# Tracing a minibinder's interface with an Enterococcus DUF2877 protein

The starting design was a 70-residue minibinder whose two helices lay against a loop-rich surface of the target, a DUF2877 domain-containing protein from Enterococcus.

Target sequence: MFVNACFIDQNLLIDNSEETNWHVHSKYKNSFNIQDERKQTLVVVTTTNYPFMPNGIYLEAVDFSRLLGTVEIGETITWKQNSLHFSKNHLFLMHGKTYSSVVEITQKICKASQEKLFSYTNTILKETGSQNTLAQFIEARHPFSEAIQLLCQEESIQQKKGLNFLLGRGAGLTPSGDDMIVGHLAARFLLKKEHPILTNLLTELLTEQSLTTDISKHYLLCAISGRFSEPVLRLVAVLMSESKEEQIESIVKSVIAVGHTSGVDLLAGFLTTIKVLSAS

Starting binder: MKLTKEEIKELIKEEFEEQLKFFKKQHLEPAIKTMSDGKASEEEKEHAKRNVVLRFEELVENMEELIKKL

Predicted complex (target, then binder):
């Protein structure tokens, strides 16, 4: 069977003369992941009904359903430059459009848009995975919010304490603590306050210890590299200009729609970081 | 400020109770829910098992540190 990708992350289109071996890593109702032989890279394969993710390949729903029905966990895949060769299927990458998962910071954060963001998120009733609203998370002393504040400190000892608290903490494939770190990193890019000591510590913890899921580790490593999901990229972009309340509300709703609590958890890390670091 | 021995014991008791409540609500109950969910993936269940053990070990260490303050 031959199927075509509709969209592919441009990060996956590298001019490479050699074939590489991959395998089906995990399989879910609406997606599956493939992993390279060295277990260093994950690629998500899903339908165009879902937001763009870092290292994503997107198919029409009918083609995806057919492909998903035939792939098996552990199945060997040969990645030729422009095609994936499964046991029963070939997936062609050349006919798809490309997208970017790279955050682009072109202007300073707009104060008016920041104020609209905080005003709207104060009204959101959906809870984080730590069982509080965004308003409660930001205003009250809570172990998770305190851990994010530790990430904002200048001292590496404090940053390491925050990372040790958050990494892998929570349930699901993307635990709440990890999603908060992704949100924290997105905010640091927006504020032009990237911190190499912090990201080096995080990289060491992720590579030297088994603290979280392979899927969450993948998205954390992407975030370190300034690569985020489409809703997060749109959130960052809307804050770099004077935006209407309705635009900000729509984009925030798209972030919240991600997973059960993953989007709200990401916003908790994002908002707390902006509050602490933009006040300095 | 100097605290009496009874005030120190009360603060340690309160912290002990808070640590236990946090572990139960944030880690134990969600892990049990995940491990008994027939629809949870194997990766989700494996993470739930590792996470609850890690958080229990963390709780024990914290309580041992609190006991040293008596």

Binder helix 1 met target S130, P143, F144 and F165, while helix 2 followed the target's L167–P175 loop toward T213. Both helices reached target R169. All structures and binding effects here are computed estimates, unconfirmed by experiment.

Each step made replacements in the incumbent, the best binder so far.

## 1. E43->Q, R55->G, E58->K

On helix 2, E43 hydrogen-bonded to target Y28 and the D214 backbone, R55 bonded to the target's L167 backbone, and E58 formed a salt bridge with target R169. The combination was predicted to be severely damaging and was dropped. The variant could not be placed reliably, and no single replacement could be blamed.

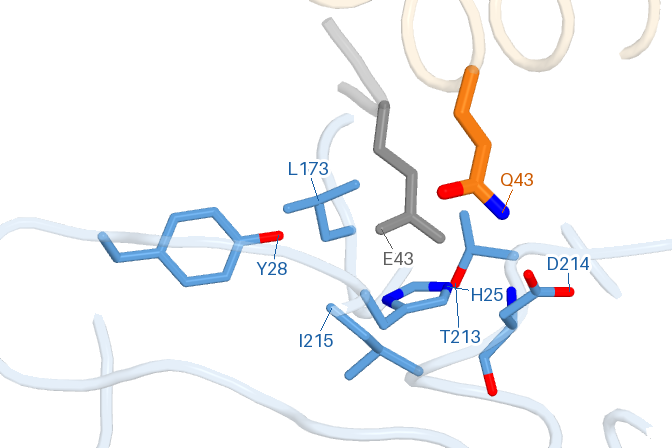
E43->Q near target Y28, L173, T213 and D214, with the old side chain gray, the new one orange and target residues blue. Each close-up shows one of several predicted models, with close polar atoms joined by dashes; the description keeps to bonds found in a majority of the models.

## 2. F16->L

F16, on helix 1, had no lasting contact with the target. Predicted binding was essentially unchanged, so the incumbent stayed. Leucine also lay outside the interface, which probably explained the tolerance.

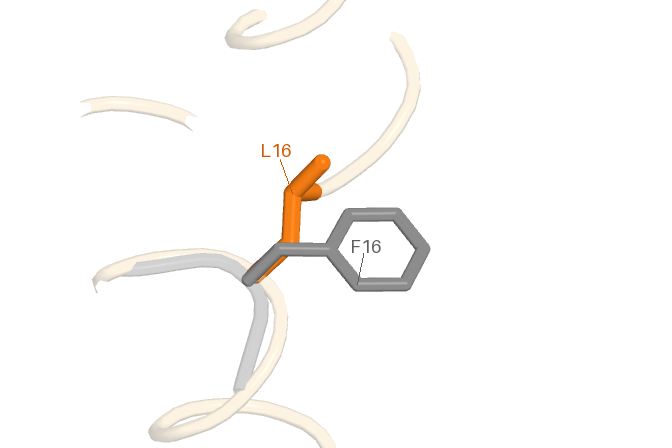
F16->L, with no target residue close enough to show.

## 3. E17->K

Neighboring E17 was also clear of the target. Reversing its charge was predicted to be neutral and was not adopted. Lysine likewise found no steady partner.

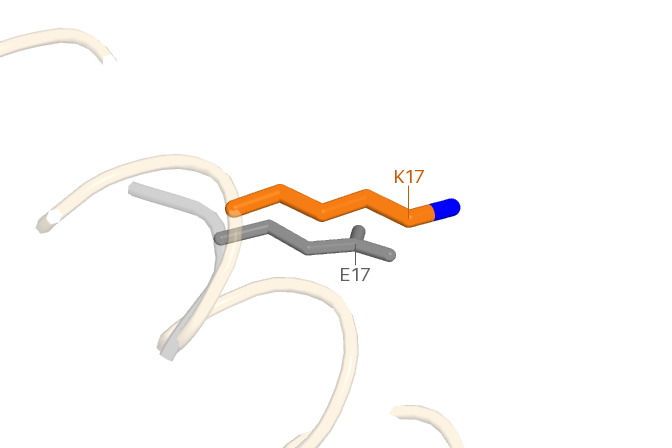
E17->K, with no target residue within drawing range.

## 4. R55->Q

Besides bonding to the target's L167 backbone, R55 rested against target R169, although both were positive. Predicted binding was far weaker with glutamine, and the incumbent stood. No dependable binding arrangement emerged. Arginine's reach and hydrogen-bond donors plausibly outweighed the repulsion.

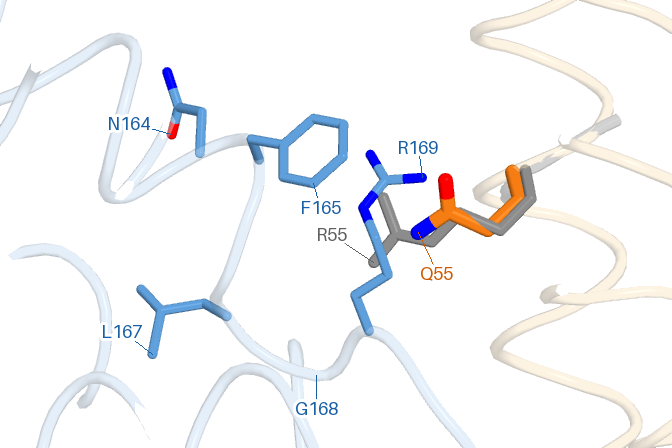
R55->Q overlaid on the earlier design's pose, near target N164, L167 and R169.

## 5. E58->V

E58 supplied helix 2's salt bridge to target R169. Valine was predicted to be strongly deleterious and was discarded. The binder's position became uncertain, perhaps because valine could neither offset that arginine's charge nor accept its hydrogen bonds.

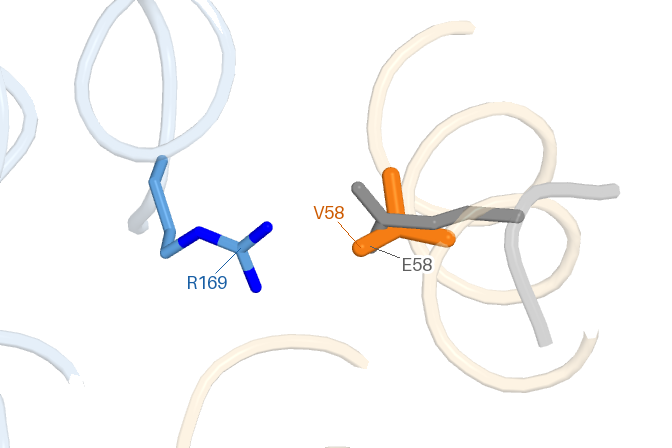
E58->V beside target R169.

## 6. K25->Q, Q26->Y, E58->Q

On helix 1, K25 grazed target Q131 and Q26 bonded to the target's S130 backbone; E58 paired with target R169. Together the replacements gave weaker predicted binding and were not kept.

Q25 hydrogen-bonded to target Q131, while Y26 retained the backbone bond and reached target H142 and F144. Q58 bonded to target R169 and the N164 backbone. Losing the salt bridge may have outweighed these gains, though that effect was not isolated.

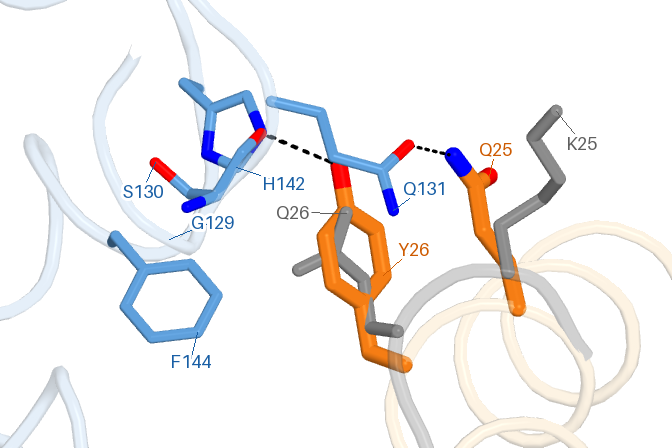
Q26->Y and K25->Q with target S130, Q131, H142 and F144.

## 7. M35->I, L54->R, E57->K

Neither M35 on helix 1 nor L54 and E57 on helix 2 consistently touched the target. The set was predicted to be tolerated, without displacing the incumbent. R54 bonded to the target backbone at N164, L167 and L211, while I35 and K57 remained unengaged. The added contacts did not explain the flat result.

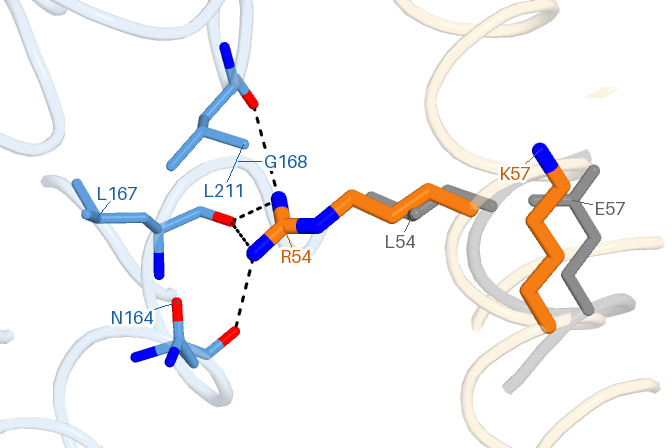
L54->R and E57->K with target N164, L167, G168 and L211.

## 8. H27->D

H27, on helix 1, leaned against target R169 and hydrogen-bonded to it. Aspartate was predicted to be beneficial, and this design became the incumbent.

D27 formed a salt bridge with target R169. Elsewhere, binder Q26 gained contact with target F144, and binder R55 bonded to the target's N164 backbone. Extra negative charge probably suited a site where target and binder arginines crowded together.

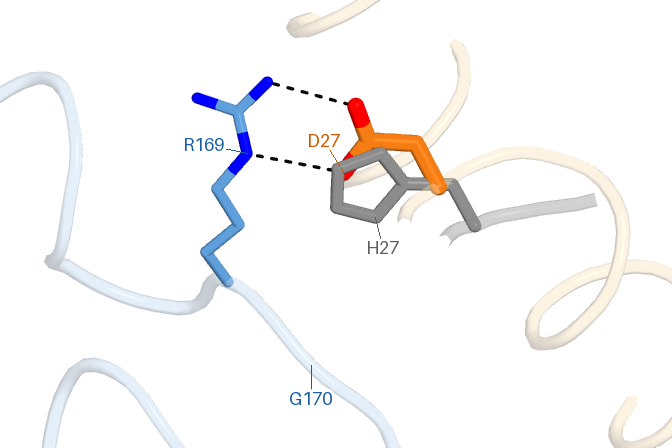
H27->D beside target R169 and G170.

## 9. F22->L

In the new incumbent, F22 on helix 1 nestled among target P143, F144, F165 and R169. Leucine weakened predicted binding, so phenylalanine stayed. L22 reached only target P143 and F165, and binder E58 lost its salt bridge. The aromatic ring may have both filled this hydrophobic patch and positioned target R169.

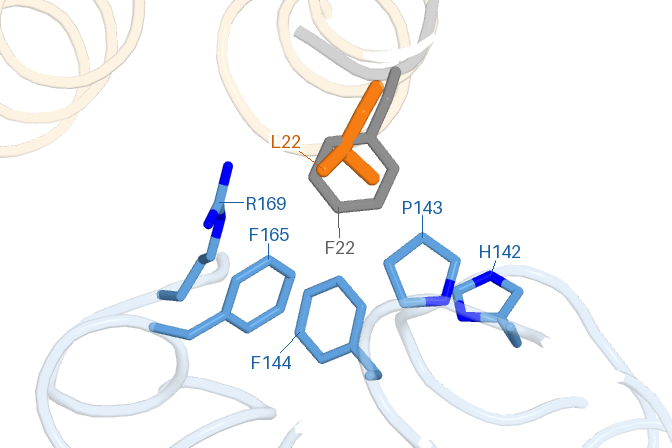
F22->L among target P143, F144, F165 and R169.

## 10. D27->E, P30->E, H47->S

D27 paired with target R169, and P30, further along helix 1, brushed target A171. On helix 2, H47 bonded to the target's G168 backbone and lay against its P175 and T213. Predicted to be highly deleterious, the set was rejected. With no trustworthy model of the complex, the cause remained unresolved.

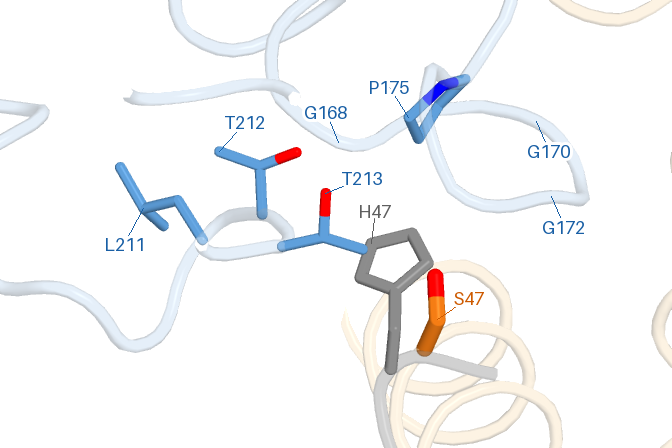
H47->S overlaid on the earlier design's pose, near target G168, P175 and T213.

## 11. D27->W, E43->Q, H47->V

D27 and H47 had the contacts just described, while E43 touched target L173 and T213 and bonded to the D214 backbone. Predicted binding was much weaker, leaving the incumbent in place. This variant had no convincing placement either. Losing D27's charge or H47's hydrogen bond could have contributed.

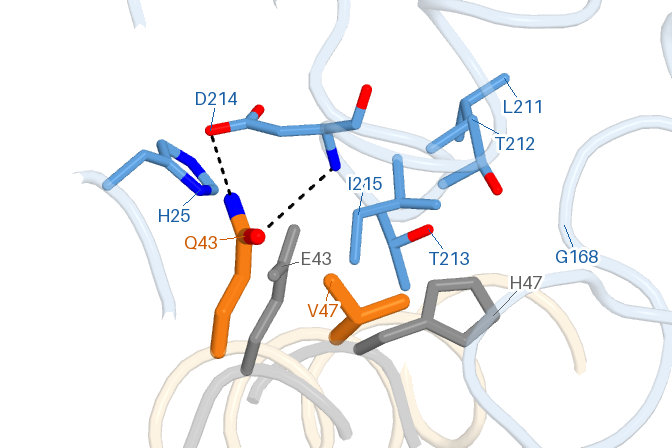
E43->Q and H47->V with target G168, T213 and D214.

## 12. Q26->I, T34->I, H47->L

Q26 and H47 bonded to the target backbone at S130 and G168 respectively, and T34 on helix 1 skimmed target A171. These replacements were predicted to be very damaging and were set aside.

I26 touched target S130 and F144, I34 met target A171, and L47 lay against target T212 and T213. Both backbone bonds vanished, suggesting that nonpolar contact was a poor substitute, although the individual costs were not separable.

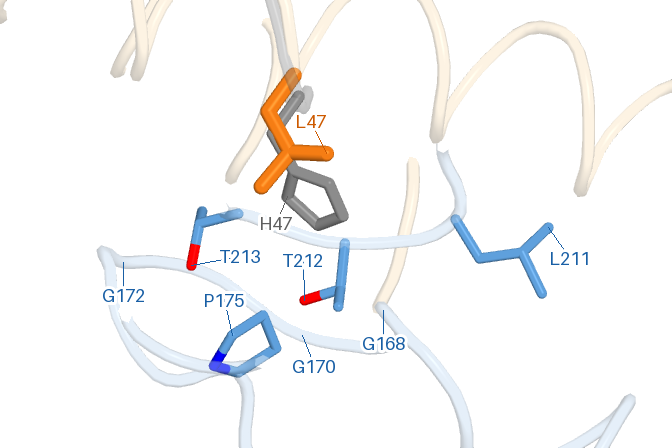
H47->L near target G168, P175, T212 and T213.

## 13. S41->V, E44->D, E58->K

S41, in the binder's connecting loop, scarcely reached target L173. E44 on helix 2 rested on target G172 and L173, and E58 paired with target R169. Predicted binding became far weaker, and the incumbent remained.

V41 contacted target Y28 and L173, D44 kept only target G172, and K58 merely grazed target N164. The lost salt bridge was a likely contributor, given step 5.

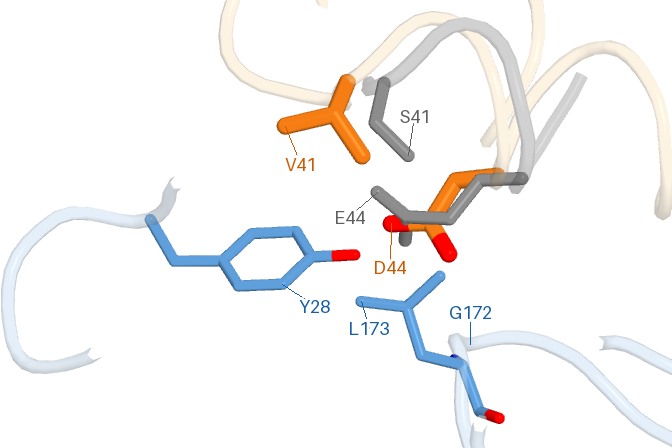
E44->D and S41->V with target Y28, G172 and L173.

## 14. E14->K, F16->L, L54->R

E14 and F16 on helix 1 lay outside the interface, and L54 lightly touched target L211. The combination was predicted to be advantageous and became the incumbent.

K14 and L16 stayed unengaged, while R54 bonded to the target backbone at N164 and L167 and settled against its L211. That grip may have helped, but R54 also appeared in the neutral step 7, with different companions and before D27, so it could not take sole credit.

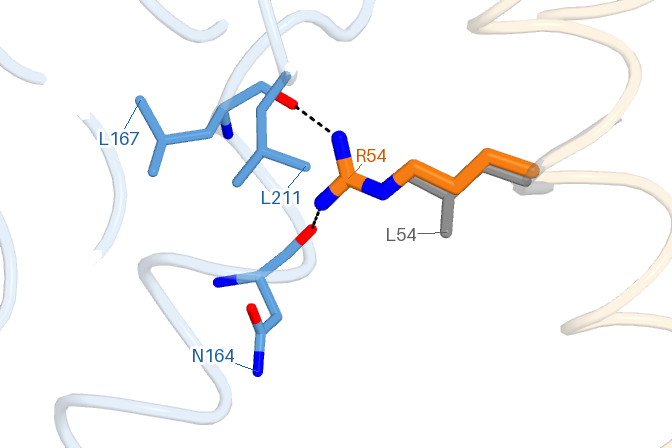
L54->R beside target N164, L167 and L211.

## The resulting design

The design from step 14 was best overall, carrying E14->K, F16->L, H27->D and L54->R. Its predicted binding was far stronger than the starting design's, and its interface was modelled with confidence.

Final binder: MKLTKEEIKELIKKELEEQLKFFKKQDLEPAIKTMSDGKASEEEKEHAKRNVVRRFEELVENMEELIKKL

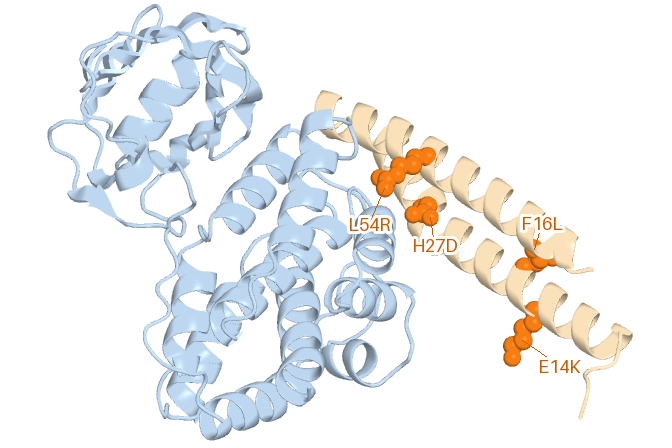
The whole final complex, with the target pale blue, the binder pale orange and side chains that differ from the start as orange spheres.

## What this target wants

The predictions favor surrounding target R169 with acidic side chains at binder positions 27 and 58, an aromatic ring at 22, and an arginine at 55 that bonds to the neighboring target backbone. Less directly, combined replacements support the binder's backbone-bonding Q26, H47 and R54. Binder positions 16 and 17 appear permissive.

The predictions argue against neutralizing or reversing the charge at binder position 58, shrinking F22 or R55, and exchanging backbone hydrogen bonds for nonpolar contacts.